# Reshaping a nanobody against a Rhodococcus antitoxin domain

The surface covered by this nanobody was a largely helical patch bordered by strands and loops, where aromatic and aliphatic side chains lay among charged ones. It belonged to an antitoxin Xre/MbcA/ParS-like toxin-binding domain-containing protein from Rhodococcus. All structures and binding effects described here were computed, not measured.

Target sequence: MLYPNHPDADLRLKALREKVSLIRLPRGLNWEYPAFQFDIAARAVIPIAAYANVDLKAETDPWGALAWWETPIRIAGAQTPLELLARGQLTTRLVDILTAMRRQAM

Starting nanobody: QVQLVESGGGLVQAGGSLRLSCAASGSISSINFMGWYRQAPGKERELVAAITRSGLYSYYADSVKGRFTISRDNAKNTVYLQMNSLKPEDTAVYYCAAGRRFGNRDYWGQGTQVTVSS

Modelled complex:
Amino acid sequence: MLYPNHPDADLRLKALREKVSLIRLPRGLNWEYPAFQFDIAARAVIPIAAYANVDLKAETDPWGALAWWETPIRIAGAQTPLELLARGQLTTRLVDILTAMRRQAM
Amino acid sequence: QVQLVESGGGLVQAGGSLRLSCAASGSISSINFMGWYRQAPGKERELVAAITRSGLYSYYADSVKGRFTISRDNAKNTVYLQMNSLKPEDTAVYYCAAGRRFGNRDYWGQGTQVTVSS
Repeated sequence: MLYPNHPDADLRLKALREKVSLIRLPRGLNWEYPAFQFDIAARAVIPIAAYANVDLKAETDPWGALAWWETPIRIAGAQTPLELLARGQLTTRLVDILTAMRRQAM
Repeated sequence: QVQLVESGGGLVQAGGSLRLSCAASGSISSINFMGWYRQAPGKERELVAAITRSGLYSYYADSVKGRFTISRDNAKNTVYLQMNSLKPEDTAVYYCAAGRRFGNRDYWGQGTQVTVSS
């Protein structure tokens, strides 16, 4: 029990069976699943987070995906995608714009 | 453009503890990861631990898992490495590192010596 707000095993298994794109980080013999990707009360993966994680290739580059989620966005008043997600302001259109900008900056 | 200053190294007996600090200054808004590498004499520098900008997510090398803890105080722009249950094989110069990408080595500190006696 080292991860407060970590999704439980049933939610993680459901997400894996539905092939939802998720960030997961190695933790010894186990995986840490960053909690922001889940609506724990609704016991579901947040759809816009899964959508963004596809473009970010979260399954193969989890640390790069995390960096994107935590990077302040100049055109959004230095808010991060994580902050926009928490406020309900992250849309597929905004994700598409931001991931396109990331690819061009690379 | 980023300065990293390590402190907290020293000599300690096996089984003991040390806490390393790394204070970051300068253009730190571009830094997504901070962490520590270590280099023992005659060996390659290896990534020991890293932490994200938020301080919520961390990486540990297998050799230190369960013994070392990385943490971050964003108000002070300082990253800490708490090293417990130290072993002689932990003896090395520990370098703070920071960068944009995971495992990135854009900026380095000057290093702090950690010596663990048997």

Numbering ran sequentially along each chain, without an antibody numbering scheme. Every substitution was made in the nanobody, and each round was built on and compared with the running best, initially the starting design.

## 1. Phe33Leu/Tyr57Phe

This pair was predicted to bind far worse. In the starting design, Phe33 of CDR1 rested on the target's helical Trp63 and Ala67, while Tyr57 of CDR2 lay against target Leu25, Pro34 and Leu66. The variant gave up one aromatic ring and one hydroxyl and could not be placed reliably. Either loss might have been responsible.

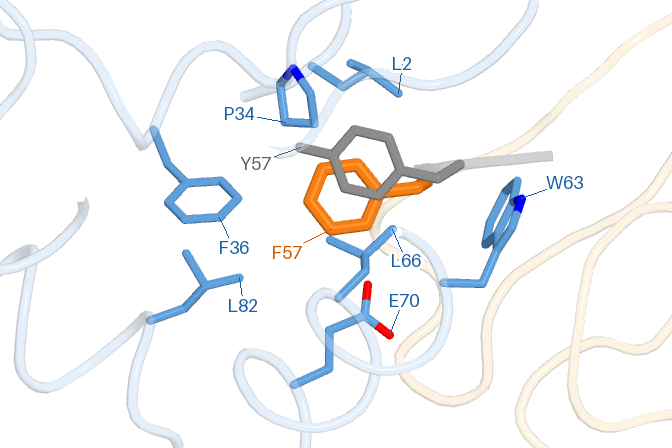
Tyr57Phe near target Pro34, Phe36 and Leu66, with the old side chain gray, the new one orange and target residues blue. Dashes in these pictures mark polar contacts in a single prediction; the description keeps to bonds found in a majority of the models.

## 2. Thr52Ile/Tyr57Lys

These substitutions were predicted to be strongly deleterious. Thr52 in CDR2 had touched target Trp63 and hydrogen-bonded to target Glu70. Isoleucine could not offer that bond, and lysine put a charge where Tyr57 had met nonpolar groups. No dependable complex emerged to show which mattered more.

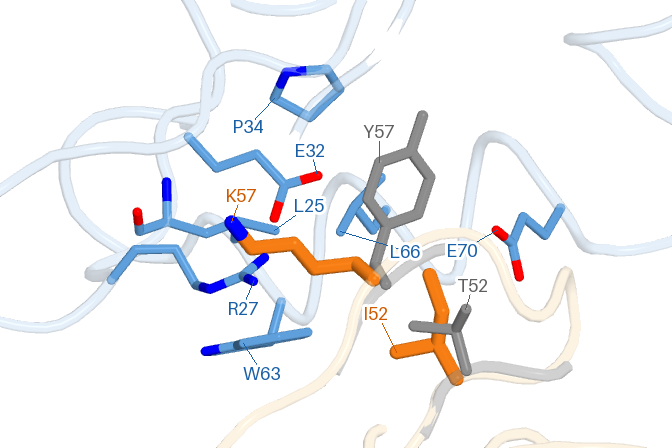
Thr52Ile/Tyr57Lys overlaid on the earlier pose, near target Pro34, Trp63 and Glu70.

## 3. Phe33Tyr

Phe33Tyr alone was expected to give a much weaker binder. The ring that had met target Trp63 and Ala67 gained only a hydroxyl, yet the binding mode became uncertain. This nonpolar spot may have lacked the room or a polar partner for it.

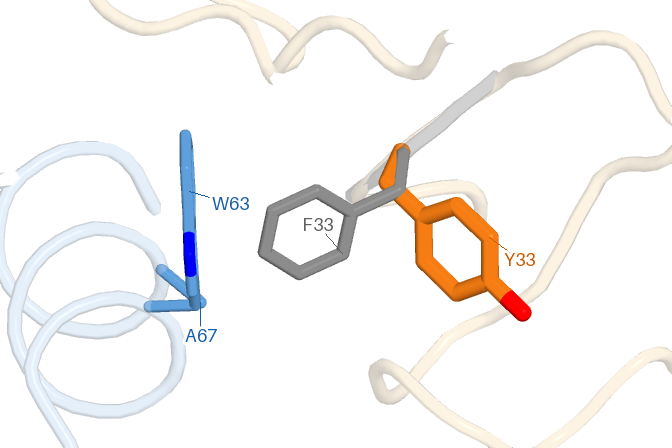
Phe33Tyr overlaid on the earlier pose, beside target Trp63 and Ala67.

## 4. Ser58Val/Phe102Thr

The variant was predicted to bind much worse. Ser58 in CDR2 had only grazed target Trp63, whereas Phe102 in CDR3 had packed against it. A small, polar threonine would cover less of the tryptophan, a plausible cause, although valine's part was not isolated and no reliable pose remained.

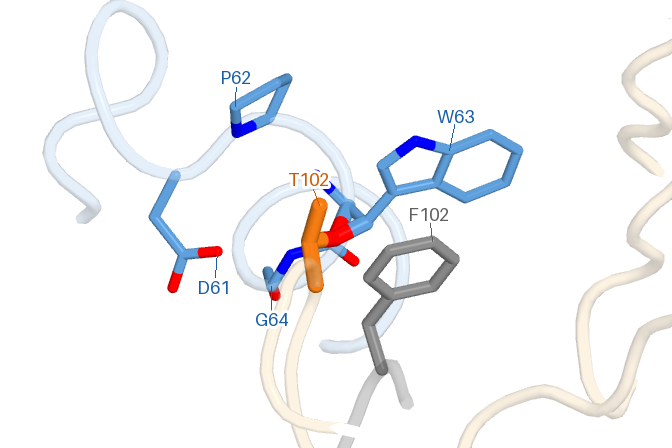
Phe102Thr near target Asp61, Pro62 and Trp63.

## 5. Thr52Ser/Arg101Leu/Phe102Leu

Together, these three were predicted to be highly deleterious. Binder residues 52 and 102 both lost bulk where they had met target Trp63, while Arg101 in CDR3 had held no lasting contact. Serine kept a hydroxyl that might have reached target Glu70, but the complex was too uncertain to tell.

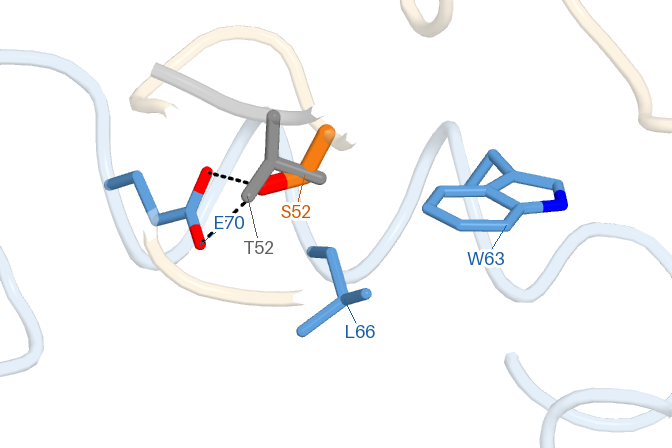
Thr52Ser among target Trp63, Leu66 and Glu70.

## 6. Ser54Asn/Tyr57Asn

A far weaker binder was expected from this pair. Ser54 in CDR2 had gripped target Glu70 through backbone and side-chain hydrogen bonds. Asparagine could have disturbed that geometry, and at binder position 57 it removed a broad packing surface. The variant found no convincing pose, and the starting design remained the running best.

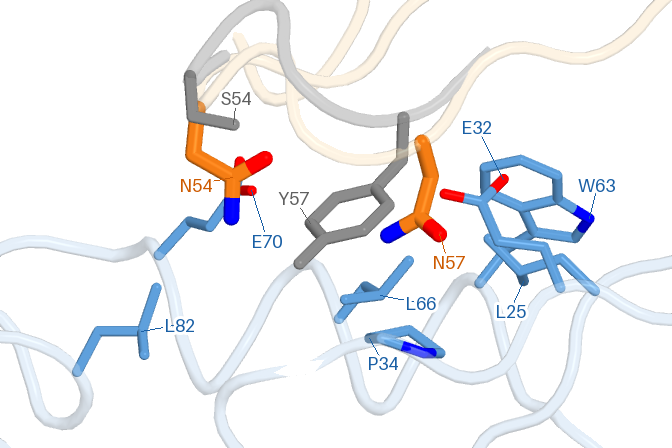
Ser54Asn/Tyr57Asn overlaid on the earlier pose, near target Pro34, Leu66 and Glu70.

## 7. Tyr59Lys/Phe102Leu

This design was predicted to bind better and became the running best. Lys59 in CDR2 and Leu102 in CDR3 both leaned on target Trp63, as their aromatic predecessors had, and the binder's Tyr57 now joined them. Aliphatic carbon evidently could serve against this tryptophan, though neither substitution could be credited alone. Leu102 had also appeared in round 5, so it was not ruled out by that result.

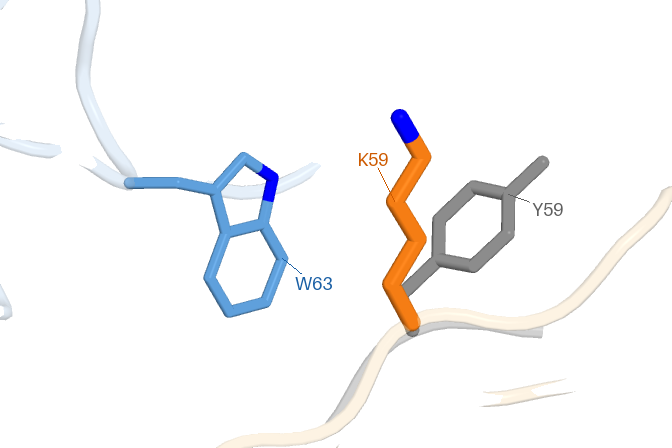
Tyr59Lys beside target Trp63.

## 8. Thr52Gly/Arg101Gly/Gly103Gln

The combination was predicted to be deleterious and was set aside. The nanobody adopted a different pose, in which Gly52 merely brushed target Glu70 and threonine's packing on target Trp63 was gone. In CDR3, Arg101 had only grazed target Met106, and neither Gly101 nor Gln103 made a steady contact. Moving a glycine within that loop may have changed its preferred shape.

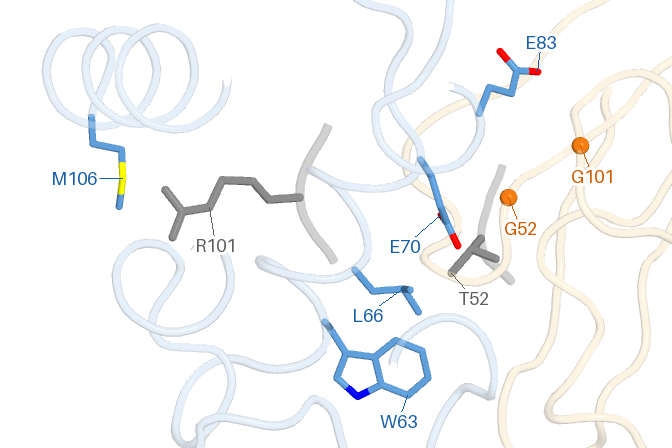
Thr52Gly/Arg101Gly with target Trp63, Glu70 and Met106.

## 9. Thr52Gly/Gly103Gln/Asn104Lys

This trio was predicted to bind far better, and all three were carried forward. Gly52 again gave up target Trp63 and only brushed Glu70, but Gln103 now lay against the tryptophan. Binder position 104 in CDR3 made no steady contact before or after.

The nanobody also shifted. Its Asn32 traded packing on target Ala67 for a hydrogen bond to that residue's backbone and contact with Glu70. Its Phe33 moved from target Trp63 to Leu66, and its Tyr57 left target Leu25. Removing the threonine side chain may have allowed this reseating. Round 8 shared two of these substitutions, so keeping Arg101, adding Lys104, or both appeared to matter.

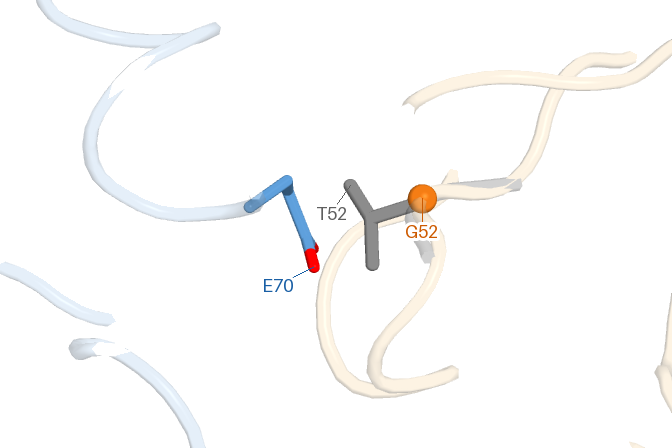
Thr52Gly near target Glu70, with the old binder overlaid on the new pose.

## 10. Phe33Leu/Ser54Gly/Leu56Ala

These substitutions were expected to make a much weaker binder. Phe33 had by now spanned target Leu66, Ala67 and Glu70. In CDR2, Ser54 had bonded to target Glu70 and touched Glu83, while Leu56 had rested on target Leu82 and Glu83. Trimming all three probably removed too much of the fit, and no trustworthy pose was left.

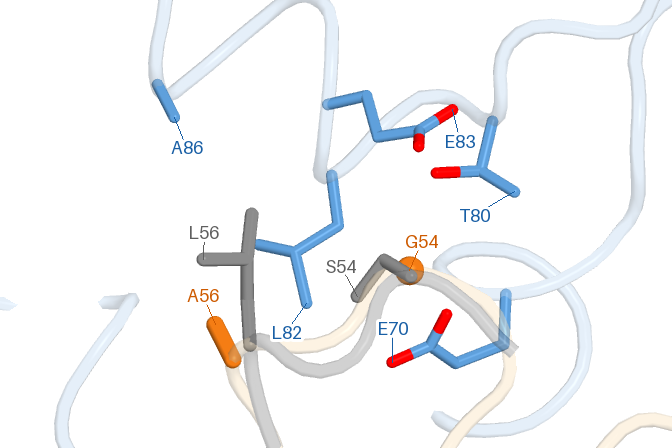
Ser54Gly/Leu56Ala overlaid on the earlier pose, near target Glu70, Leu82 and Glu83.

## 11. Arg53Gln

On its own, Arg53Gln was predicted to be severely deleterious. The CDR2 arginine had bonded to target Glu70 through its backbone and packed on target Pro72 and Thr80. Glutamine had the same backbone, so the loss of a reliable pose pointed to the side chain: perhaps its reach, its flat guanidinium group or its charge near an acidic patch.

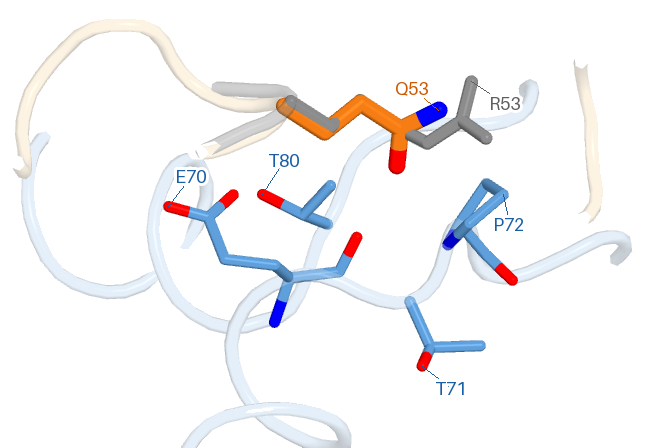
Arg53Gln overlaid on the earlier pose, near target Glu70, Pro72 and Thr80.

## 12. Asn32Pro

Asn32Pro was predicted to be neutral and was not kept. In CDR1, proline preserved the packing on target Glu70 but lost the hydrogen bonds to target Thr71 and the Ala67 backbone. Elsewhere, the binder's Tyr60 lost a backbone bond to target Arg27, while its Lys59 escaped that arginine's like charge. These changes may have offset one another, or the bonds may have contributed little.

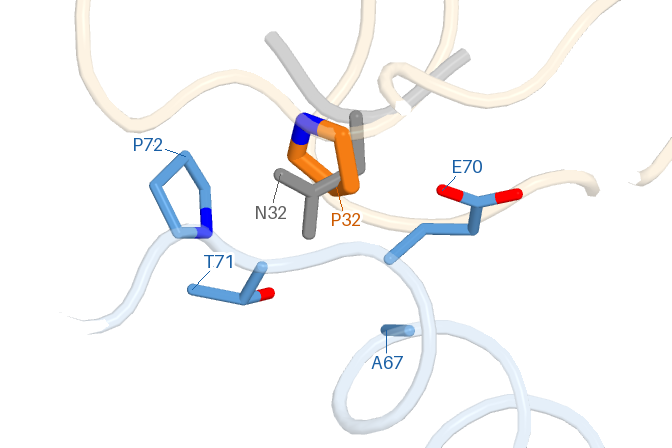
Asn32Pro beside target Ala67, Glu70 and Thr71.

## 13. Phe33Leu

This single substitution was predicted to bind far worse. The phenyl ring had covered target Leu66, Ala67 and Glu70, and with leucine the nanobody had no well-defined placement. Hydrophobicity alone seemed insufficient here. Together with round 3, this suggested a need for a flat ring of phenylalanine's size.

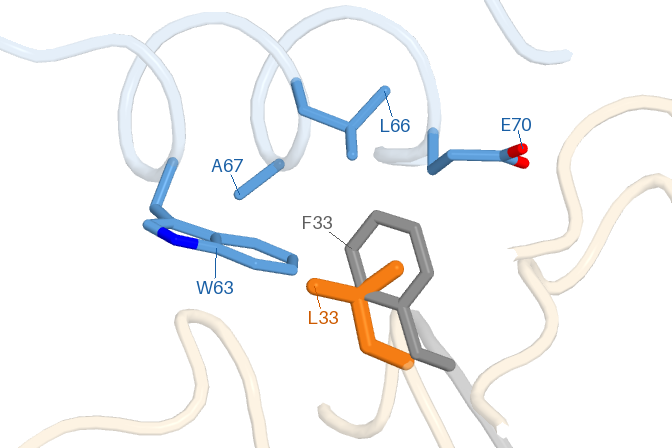
Phe33Leu among target Trp63, Leu66, Ala67 and Glu70.

## 14. Phe33Trp/Ser54Trp

The two tryptophans were expected to yield a far weaker binder. Both replaced residues had contacted target Glu70, Phe33 by packing and Ser54 by hydrogen bonding. Large indole rings probably crowded that region, and the serine hydroxyl was lost too. Without a credible complex, the effects could not be separated.

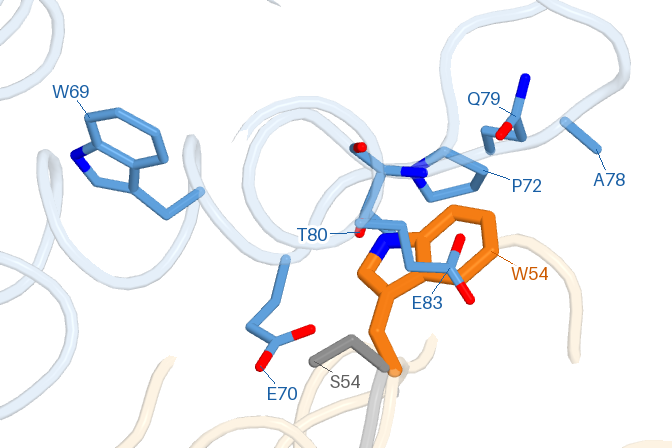
Ser54Trp overlaid on the earlier pose, near target Glu70, Thr80 and Glu83.

## 15. Arg53Lys/Ser54Gly

This pair was predicted to be strongly deleterious. Lysine kept the positive charge but lacked the shape arginine had presented to target Pro72 and Thr80, while glycine removed the hydroxyl facing target Glu70. The pose became unreliable, so retaining the charge was not enough in this combination.

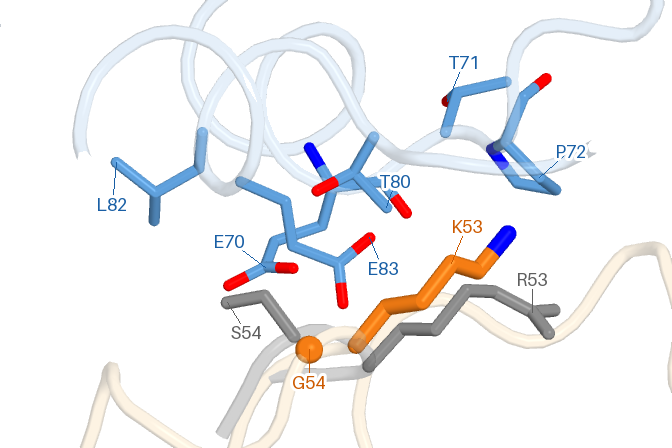
Arg53Lys/Ser54Gly overlaid on the earlier pose, near target Glu70, Pro72 and Thr80.

## 16. Gly52Lys/Arg53Asn

Much worse binding was predicted for this variant. Lysine added a long side chain where Gly52 had scarcely met target Glu70, and asparagine shortened the one that had reached target Pro72 and Thr80. Any attraction between lysine and the glutamate failed to secure a pose.

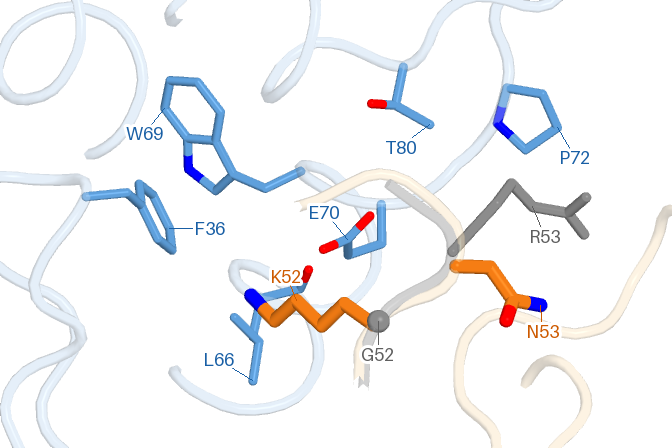
Gly52Lys/Arg53Asn overlaid on the earlier pose, near target Leu66, Glu70 and Pro72.

## 17. Arg105Met

Arg105Met was predicted to be beneficial and joined the running best. Neither side chain at this CDR3 position held a steady target contact. Elsewhere, the binder's Tyr57 gained packing on target Phe36, and its Arg101 came away from target Trp63. Removing a charge from a very basic loop may have helped indirectly, but the contacts did not establish a cause.

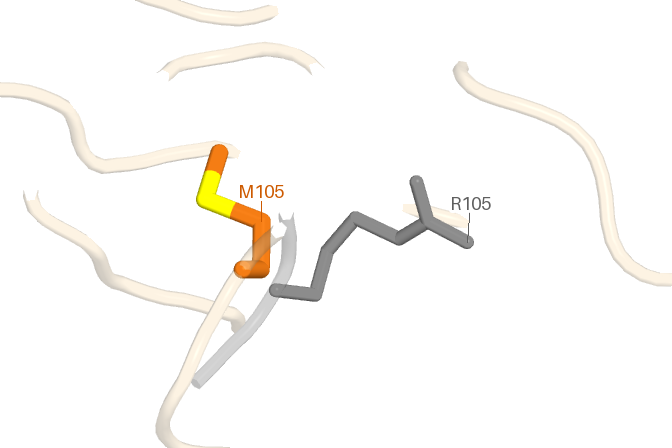
Arg105Met, with no target residue close enough to be drawn.

## 18. Gly52Thr/Arg100Tyr

This design was expected to be a much weaker binder. Thr52 regained its packing on target Trp63 and its hydrogen bond to Glu70, while Tyr100 in CDR3 lost arginine's faint contact with target Ala67.

The pose slid back toward the original. The binder's Phe33 returned from target Leu66 to Trp63, and its Asn32 surrendered the bond to the target's Ala67 backbone. This supported the idea that glycine had permitted the better seating, although Tyr100 may have contributed. Restoring a local hydrogen bond did not make a better interface.

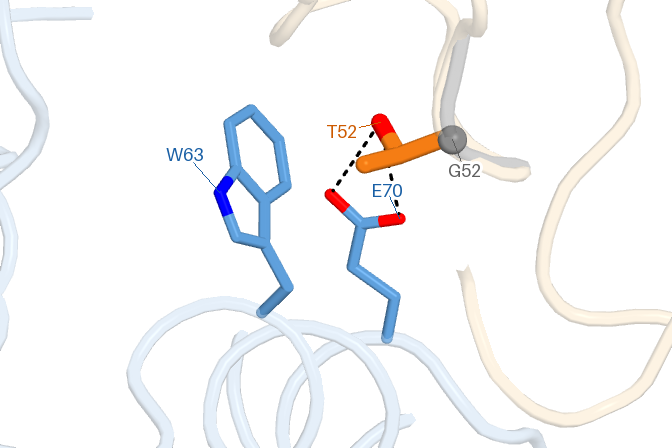
Gly52Thr near target Trp63 and Glu70, with the old binder overlaid on the new pose.

## 19. Leu56Thr/Tyr57His/Arg100Lys

The three substitutions were predicted to bind far worse and were discarded. Leu56 had covered target Leu82 and Glu83, and Tyr57 had packed on target Pro34, Phe36 and Leu66 while hydrogen-bonding to Glu32. Smaller, more polar replacements seemed likelier culprits than the change at Arg100, which had hardly reached the target, but no firm pose was available to check.

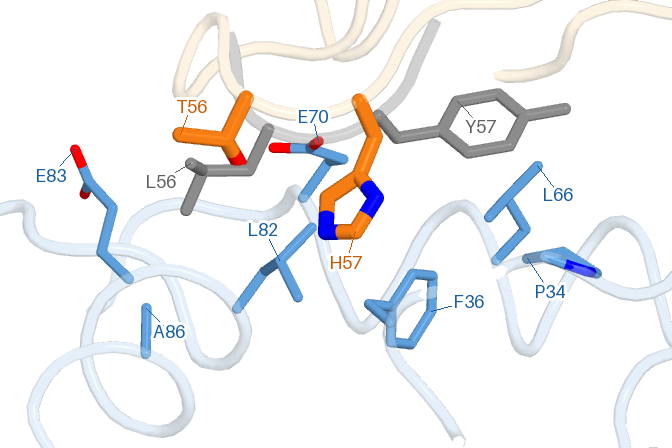
Leu56Thr/Tyr57His overlaid on the earlier pose, near target Pro34, Phe36 and Leu82.

## What the predictions favored

The best design came from round 17 and carried Thr52Gly/Tyr59Lys/Phe102Leu/Gly103Gln/Asn104Lys/Arg105Met. It was predicted to bind far better than the starting nanobody, with a confidently modelled interface.

Final nanobody: QVQLVESGGGLVQAGGSLRLSCAASGSISSINFMGWYRQAPGKERELVAAIGRSGLYSKYADSVKGRFTISRDNAKNTVYLQMNSLKPEDTAVYYCAAGRRLQKMDYWGQGTQVTVSS

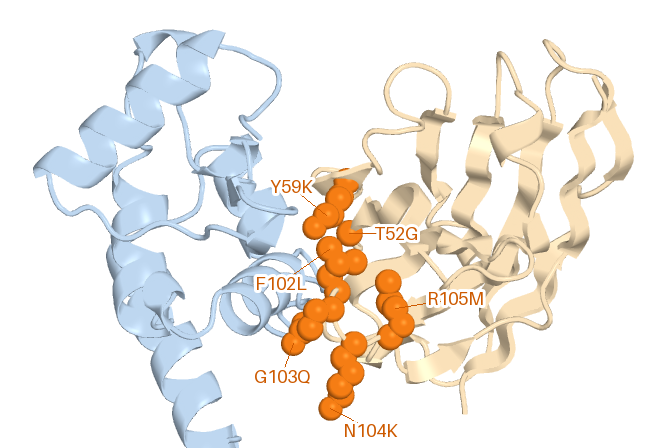
The final complex, with the target pale blue, the binder pale orange and side chains that differ from the start shown as orange spheres.

The predictions favored a close fit around the target's Leu66, Ala67 and Glu70. The clearest requirements were the binder's Phe33, a plain aromatic ring across those residues, and its Arg53, reaching target Pro72 and Thr80. Beside them, a small hydrogen-bonding Ser54 held target Glu70, and Gly52 appeared to leave room for the preferred pose. Binder Leu56 and Tyr57 covered the nonpolar surface formed by target Leu82, Pro34, Phe36 and Leu66, though these four CDR2 positions were only ever changed in combinations.

Target Trp63 accepted nonaromatic partners in the binder's Leu102 and Gln103. Around the edge, binder Lys59, Asp62 and Arg101 formed salt bridges with target Glu32, Arg27 and Asp61, respectively. Like charges remained between binder Lys65 and target Arg27, and between binder Arg101 and target Arg102. Binder position 32 tolerated proline, and position 105 did better with methionine than arginine.

The predictions argued against resizing Phe33, replacing Arg53, refilling position 52, or stripping the hydroxyl and packing surfaces from binder positions 54, 56 and 57. They favored keeping those features while adjusting CDR3 and the rim of the interface.